Engineer: The target is an HD domain protein from unclassified Caudoviricetes.

Target sequence: MDQVLKAQMVAQFYHGDQKHGGYPYEYHLEMVVKKVEDLYPESPKLKLLQQVAWLHDVVEDTDIDPQFLLEEFGAEVTNAVMVVSKIEGEDLYDYYDRVATNKLAFKVKVADTLSNLEQSCKESMTKRIFKYTNQIQELYGRK

Starting minibinder: QPSLLSKLLRSAYSLVDSGGDDDALRAFVERFLADSDYSELSKEQVDFLFKLLRAALRRRRRRRR

Predicted structure:
Amino acid sequence: MDQVLKAQMVAQFYHGDQKHGGYPYEYHLEMVVKKVEDLYPESPKLKLLQQVAWLHDVVEDTDIDPQFLLEEFGAEVTNAVMVVSKIEGEDLYDYYDRVATNKLAFKVKVADTLSNLEQSCKESMTKRIFKYTNQIQELYGRK
Amino acid sequence: QPSLLSKLLRSAYSLVDSGGDDDALRAFVERFLADSDYSELSKEQVDFLFKLLRAALRRRRRRRR
């Protein structure tokens, strides 16, 4: 079975009826995956990046068992998903430092941030534009 | 336009979210098998759908203890 399709199935299932800006959460995930493809088209790890992009919020937002991720996707994908998952109450700069320790997690977080920035601009959401602009600056400072 | 797979995954999520007793699971499987549109899915997709469903139901039942 195609591992990227498998990641998509897991994400769509666990996010369920969750919304992002009034749309099904899968639309946001599709935009992040597309951004990964646009940013890193030559990467030898593109298929792993696509898997991490689909899965990047399942641990943070759902009750998925991380052991299930390890069994189905292996250590490299699962570690990146765990790294990109923000821990409740975690200091934001500590979070950015942690994300920067994993190349897959970092690249996916950049794609996620740029996708959110683009959507915020389309919807004229000024506070979100400021948030994601600051976030991309912090990520690129750790590149 | 949600795909068939997307609609099916949401239906499976709803089963788990509602508590997913054995009668509800049987009804989901019976509807799935009777729906001619499911023939558009590969065997691998169907097998993985049911793996997801079983894993989620098992975890929910364990957490209630």
């Amino acid at each position: 079975m195609d591992q990227v399709l498998k990641a998509q199935m897991v994400a769509q299932f666990y996010h369920g009826d969750q919304k992002h800006g009034g749309y099904p959460y899968e639309y946001h995930l599709e935009m992040v995956v597309k951004k990964v493809e646009d940013l890193y088209p030559e990467s030898p790890k593109l298929k792993l990046l696509q898997q991490v992009a689909w899965l990047h919020d399942v641990v943070e937002d759902t009750d998925i068992d991380p052991q299930f991720l390890l069994e189905e996707f292996g250590a490299e994908v699962t570690n990146a998903v765990m790294v990109v998952s923000k821990i409740e109450g975690e200091d934001l700069y500590d979070y950015y430092d942690r994300v920067a320790t994993n190349k897959l997690a970092f690249k996916v977080k950049v794609a996620d941030t740029l996708s959110n920035l683009e959507q915020s601009c389309k919807e004229s959401m000024t506070k979100r534009i400021f948030k994601y602009t600051n976030q991309i600056q912090e990520l690129y400072g750790r590149k | 336009q949600p795909s068939l797979l997307s609609k099916l995954l949401r239906s499976a999520y709803s089963l788990v979210d509602s508590g997913g007793d054995d009668d509800a699971l049987r009804a989901f499987v019976e509807r799935f098998l009777a729906d001619s549109d499911y023939s558009e899915l590969s065997k691998e997709q169907v097998d993985f759908l049911f793996k997801l469903l079983r894993a989620a139901l098992r975890r929910r039942r364990r957490r209630r203890r």

Analyst: All structures and effects on binding described here come from computer prediction, not from laboratory measurement.

Engineer: The first variant is Arg59His, in the binder's third helix. The arginine forms a salt bridge with target Asp65 and a hydrogen bond to the backbone of Asp63. What happens?

Analyst: The score is essentially level, so Arg59 stays. Histidine keeps the backbone bond and still lies against Asp65, suggesting that the lost salt bridge contributes little.

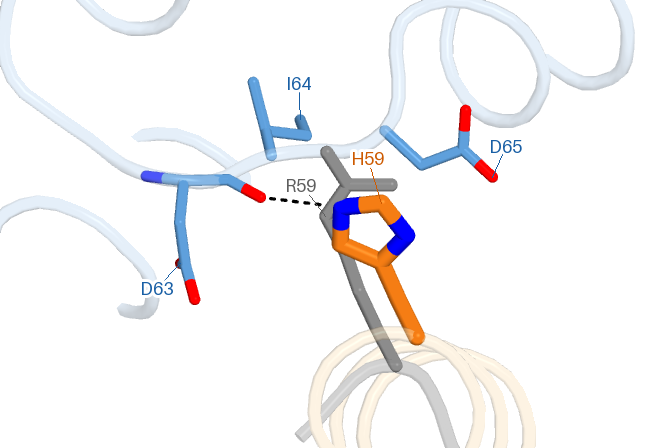
Arg59His near target Asp63, Ile64 and Asp65, with the old side chain gray, the new one orange and target residues blue. Throughout, dashed lines are the polar contacts of just the one model drawn; the text counts only contacts that most of the models share.

Engineer: What about Leu52Ile, in the same helix? The leucine sits against target Met9, Val10, Phe13 and Phe68.

Analyst: It is computed to be favorable, and Ile52 enters the working design. The neighbors are unchanged, so contacts alone don't explain the gain. Isoleucine branches closer to the backbone and may fit this hydrophobic patch more snugly.

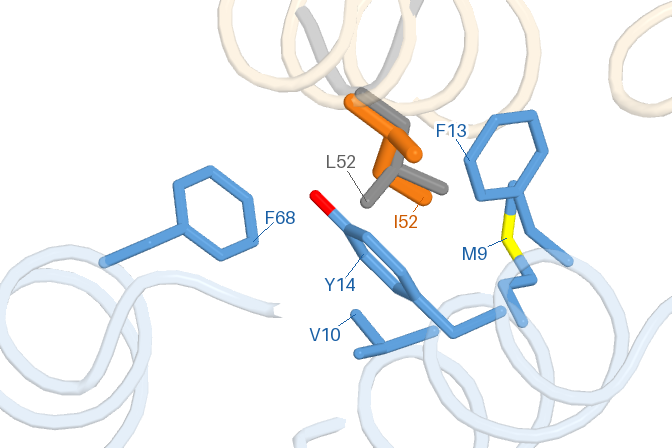
Leu52Ile among target Met9, Val10, Phe13, Tyr14 and Phe68.

Engineer: Next, Val16Thr with Ile52Asn. Val16, in the binder's first helix, touches target Phe13, while Ile52 covers that patch.

Analyst: The pair is far inferior by the score. Thr16 has no stable partner, Asn52 retains only target Met9 and Phe13, and the binder shifts, pulling its Leu9 and Ala12 out of contact. Polar groups probably suit this greasy surface poorly, though neither substitution is isolated.

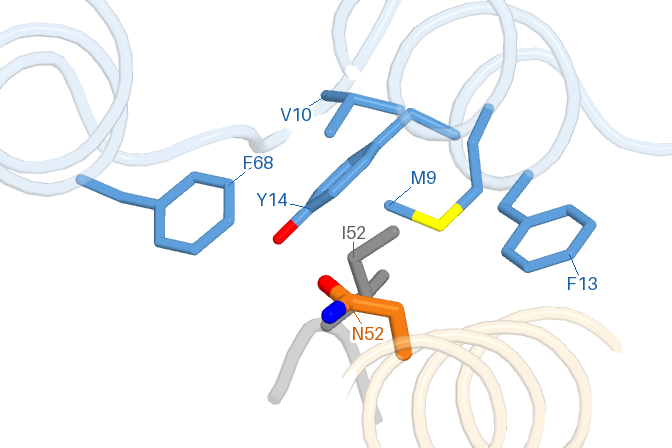
Ile52Asn with target Met9, Val10, Phe13, Tyr14 and Phe68.

Engineer: And Arg59Gln, replacing the arginine that lies along target Asp63, Ile64 and Asp65?

Analyst: That is computed to be neutral, and the working design stands. Glutamine hydrogen-bonds to the target backbone at Asp63 and Asp65. Again, a positive charge seems dispensable here.

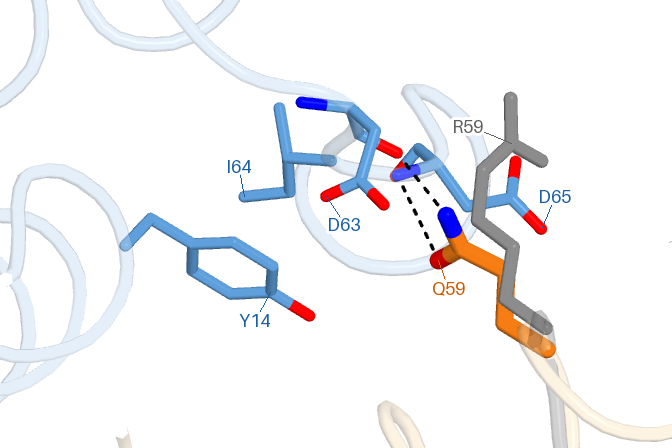
Arg59Gln beside target Tyr14, Asp63, Ile64 and Asp65.

Engineer: How does Ala56Leu fare? This third-helix alanine rests on target Phe13.

Analyst: It is computed to be strongly unfavorable. Leucine reaches target Tyr14 as well, but binder Val16 loses Phe13. The site is probably tight, so extra bulk disturbs the surrounding packing.

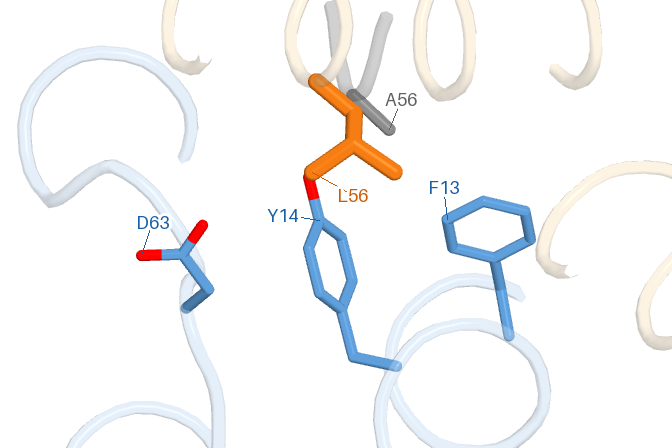
Ala56Leu near target Phe13, Tyr14 and Asp63.

Engineer: Now Leu9Ile and Tyr13Met, both in the first helix. Leu9 meets target Met9 and Gln12, and Tyr13 meets target Phe13 and Gly16.

Analyst: This variant is inferior by the score. Ile9 adds a contact with target Phe13, while Met13 gives up Gly16. Either the altered branching or the lost reach could be responsible.

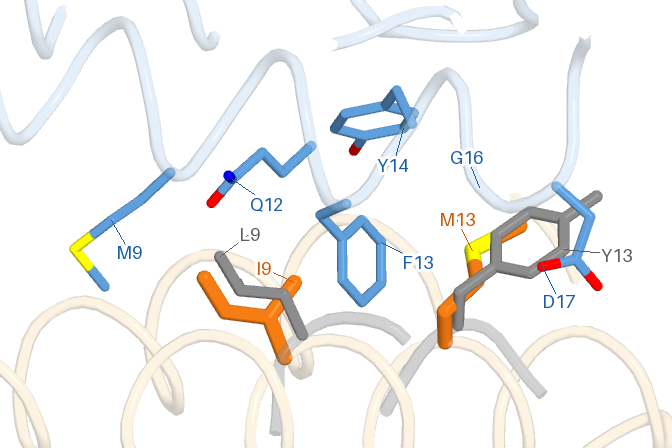
Leu9Ile and Tyr13Met with target Met9, Gln12, Phe13, Tyr14, Gly16 and Asp17.

Engineer: Consider Leu5Ile, Arg59Gln, Arg60Pro and Arg63Trp together. Leu5 touches target Met9, and Arg59 lies along the Asp63 to Asp65 loop. Arg60 grazes target Asp63, and Arg63 forms a salt bridge with it.

Analyst: The combination is computed to be unfavorable. Ile5 keeps its contact, and Gln59 hydrogen-bonds to target Tyr14 and the Asp63 backbone. Pro60 has no lasting contact, and Trp63 only brushes Asp63. Since Arg59Gln alone is neutral, plausible causes include proline disrupting the helix and the loss of positive charge beside an acidic loop.

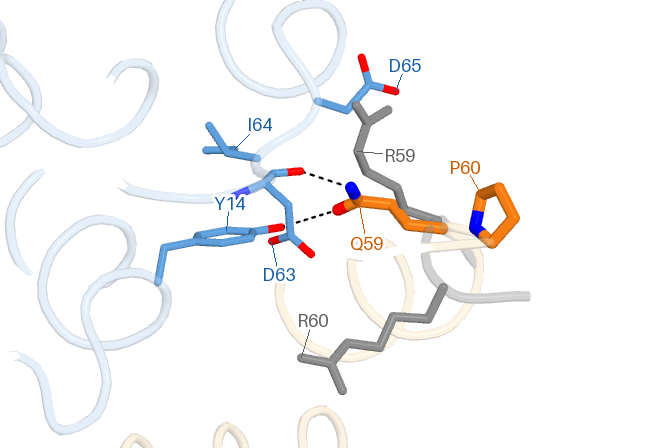
Arg59Gln and Arg60Pro near target Tyr14, Asp63, Ile64 and Asp65.

Engineer: What does Leu9Ala do by itself, given the leucine's contacts with target Met9 and Gln12?

Analyst: By the score, it is markedly inferior. Alanine keeps Gln12 but no longer reaches Met9, and a new hydrogen bond from binder Ser6 to target Glu26 doesn't compensate. Leucine's hydrophobic bulk appears important here.

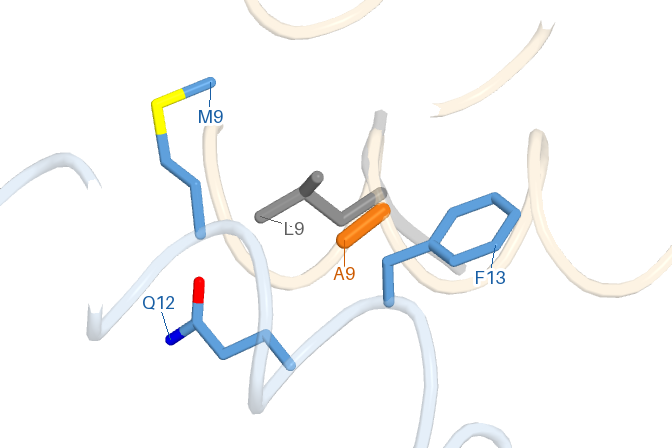
Leu9Ala facing target Met9, Gln12 and Phe13.

Engineer: Then Tyr13Arg with Ser14Arg. The tyrosine lies on target Phe13 and Gly16, and the serine has no consistent partner.

Analyst: These are computed to be favorable, and both join the working design. Arg13 preserves the tyrosine's contacts and adds a salt bridge to target Asp63, while Arg14 pairs with target Asp17. Binder Leu9 also gains target Phe13. Long, positive side chains likely complement the acidic rim of the patch, though the credit can't be divided.

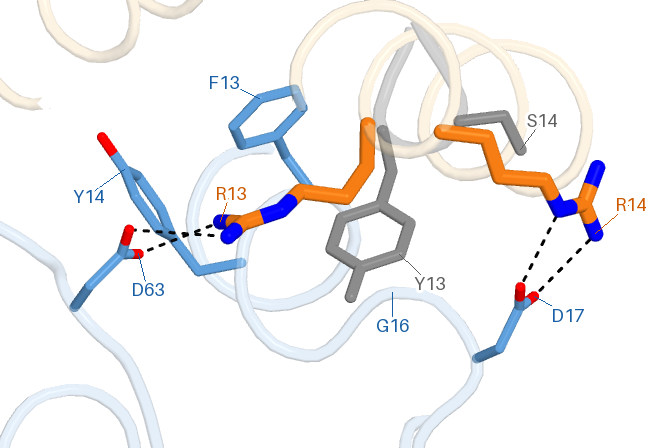
Tyr13Arg and Ser14Arg with target Phe13, Tyr14, Gly16, Asp17 and Asp63.

Engineer: Another variant combines Leu9Ser, Arg10Phe, Phe48Pro and Arg62Val. Leu9 touches target Met9, Gln12 and Phe13, Arg10 touches Gly16, and Arg62 pairs with Asp65. Phe48, in the third helix, spans target Met1, Lys6, Met9, Val10, Phe68 and Glu72.

Analyst: It is far inferior by the score. No reliable binding arrangement emerges, so new contacts can't be described. Removing two large hydrophobic side chains and placing proline in a helix could each be damaging.

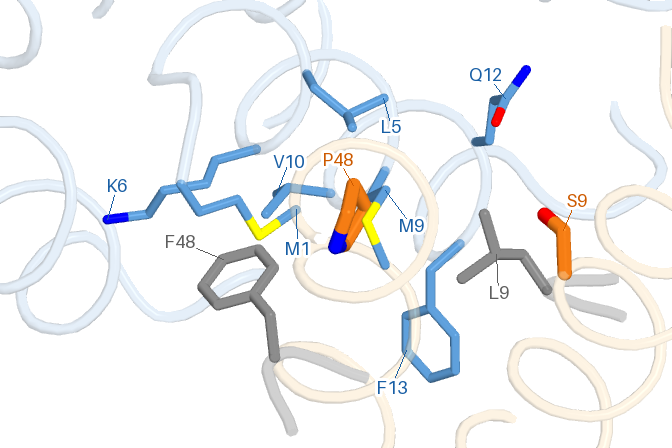
Phe48Pro and Leu9Ser overlaid on the earlier design's pose, with target Met1, Leu5, Lys6, Met9, Val10, Gln12 and Phe13.

Engineer: What about Arg10Val alone? That first-helix arginine rests against target Gly16.

Analyst: The change is computed to be unfavorable. Valine makes only glancing contact with target Asp17. A short, uncharged side chain probably serves poorly near Asp17 and Glu26, the latter being Arg10's salt-bridge partner in the starting design.

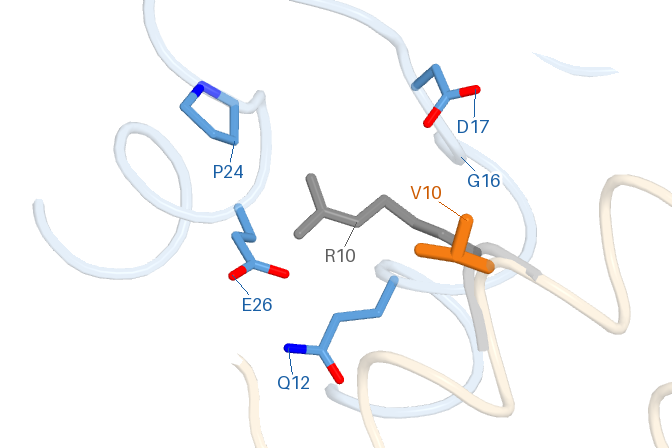
Arg10Val near target Gln12, Gly16, Asp17, Pro24 and Glu26.

Engineer: And Phe48Tyr, on the ring that contacts target Met1, Lys6, Met9, Val10, Phe68 and Glu72?

Analyst: The score hardly moves, and Phe48 stays. Tyrosine hydrogen-bonds to target Glu72, but both it and binder Ile52 lose Phe68, and binder Leu53 loses target Phe13. The new bond may simply offset the lost packing.

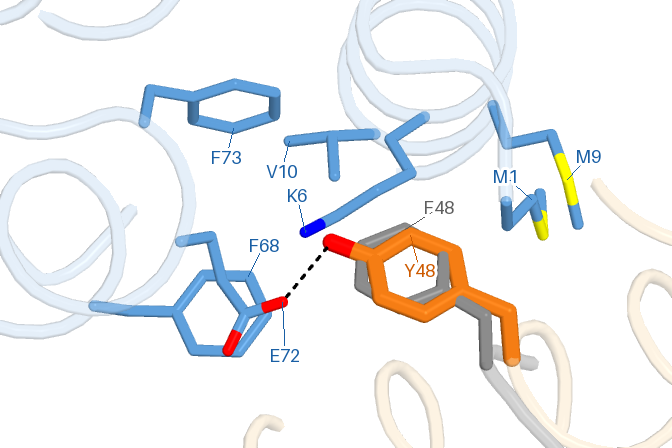
Phe48Tyr among target Met1, Lys6, Met9, Val10, Phe68, Glu72 and Phe73.

Engineer: Next come Pro2Ser, Ser6Ile, Leu9Arg and Ile52Asp. Pro2 skims target Glu26, and Ser6 hydrogen-bonds to it. Leu9 and Ile52 share target Met9 and Phe13, among other neighbors.

Analyst: Together they are computed to be strongly unfavorable, and the binder's placement becomes too uncertain to assign contacts. Burying charges at positions 9 and 52 is the likeliest cause, since charged groups resist leaving water for a hydrophobic surface.

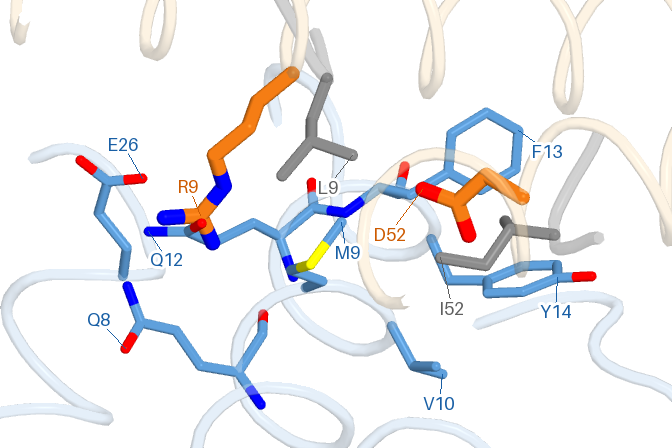
Ile52Asp and Leu9Arg overlaid on the earlier design's pose, with target Gln8, Met9, Val10, Gln12, Phe13, Tyr14 and Glu26.

Engineer: How about Ser6Ala, Leu53Met, Ala56Ser and Arg59Tyr? Ser6 bonds to target Glu26, Leu53 and Ala56 touch target Phe13, and Arg59 contacts target Asp65 and the Asp63 backbone.

Analyst: This variant is superior by the score, so the working design takes all four. Tyr59 lies across target Asp63, Ile64 and Asp65, and Ser56 touches both Phe13 and Tyr14. Ala6 and Met53 make only faint contacts. Binder Arg13 trades its salt bridge for a hydrogen bond to the target's Tyr14 backbone. A broad ring on the loop and a small residue reaching Tyr14 may help, but no substitution is isolated.

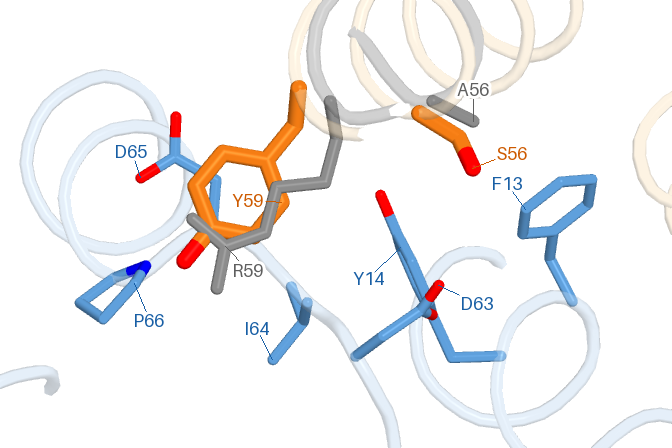
Arg59Tyr and Ala56Ser with target Phe13, Tyr14, Asp63, Ile64, Asp65 and Pro66.

Engineer: What of Pro2Leu, in the binder's opening loop, where proline just brushes target Glu26?

Analyst: It is computed to make little difference and isn't kept. Leucine only grazes target Gln8, Gln12 and Glu30, so the position seems peripheral.

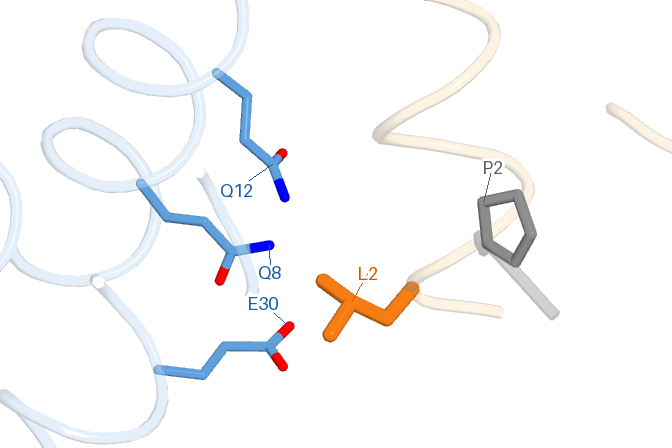
Pro2Leu near target Gln8, Gln12 and Glu30, with the old binder overlaid on the new pose.

Engineer: And Leu49Ile? That third-helix leucine has marginal contact with target Met9.

Analyst: The two are comparable by the score, and Leu49 remains. Isoleucine sits more firmly on Met9, while binder Arg13 loses target Gly16. These small shifts may cancel.

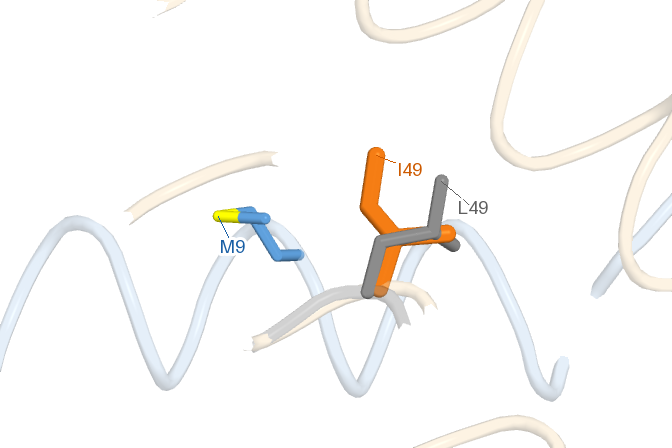
Leu49Ile beside target Met9.

Engineer: Now Leu49Arg with Ser56Glu. Leu49 is at the edge of target Met9, and Ser56 lies against target Phe13 and Tyr14.

Analyst: The pair is computed to be strongly unfavorable. Arg49 touches target Met9 and hydrogen-bonds to Gln12. Glu56 bonds to target Tyr14 but leaves Phe13 and brings its negative charge close to Asp63. Binder Leu9 loses target Met9, and binder Arg10 loses Gly16 and its salt bridge to Glu26. Repulsion and crowding at position 56 are plausible, although Arg49 may contribute.

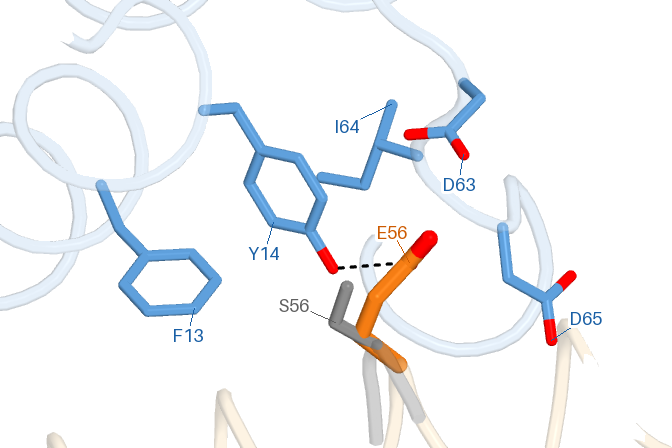
Ser56Glu near target Phe13, Tyr14, Asp63, Ile64 and Asp65.

Engineer: Which design is best overall?

Analyst: The one carrying Ser6Ala, Tyr13Arg, Ser14Arg, Leu52Ile, Leu53Met, Ala56Ser and Arg59Tyr. It is far superior to the start by the score, and its interface is predicted with confidence.

Final sequence: QPSLLAKLLRSARRLVDSGGDDDALRAFVERFLADSDYSELSKEQVDFLFKIMRASLRYRRRRRR

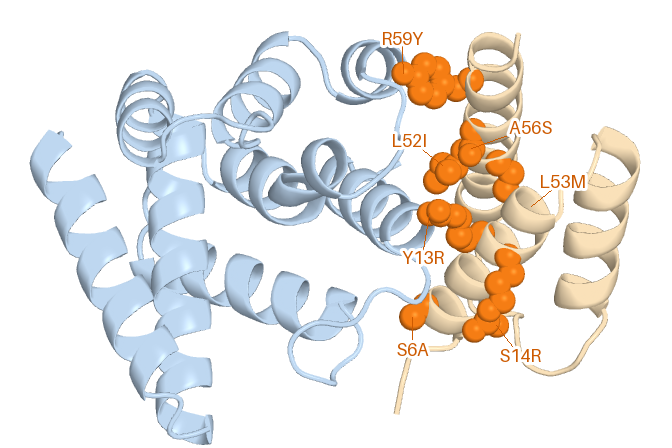
The final complex, with the target pale blue, the binder pale orange and side chains that differ from the start as orange spheres.

Engineer: So what does this target want from a binder?

Analyst: The predictions favor a hydrophobic center over target Met9, Val10, Phe13 and Phe68. On the binder, that means leucine at 9, an aromatic ring at 48 and isoleucine at 52, with Ala12 and Val16 alongside. Position 56 does best small, as alanine or serine. Position 59 tolerates several side chains, with tyrosine in the best design.

Around that center, they favor long, positive residues. Binder Arg10, Arg14, Lys51, Arg60 and Arg62 pair with target Glu26, Asp17, Glu72, Asp63 and Asp65, respectively, while Arg13 combines packing with a backbone hydrogen bond.

They disfavor shrinking position 9, shortening Arg10 to valine and adding bulk at 56. Combined variants also argue, less directly, against polar or charged residues at 9 and 52, negative charge near target Asp63, and proline within the third helix.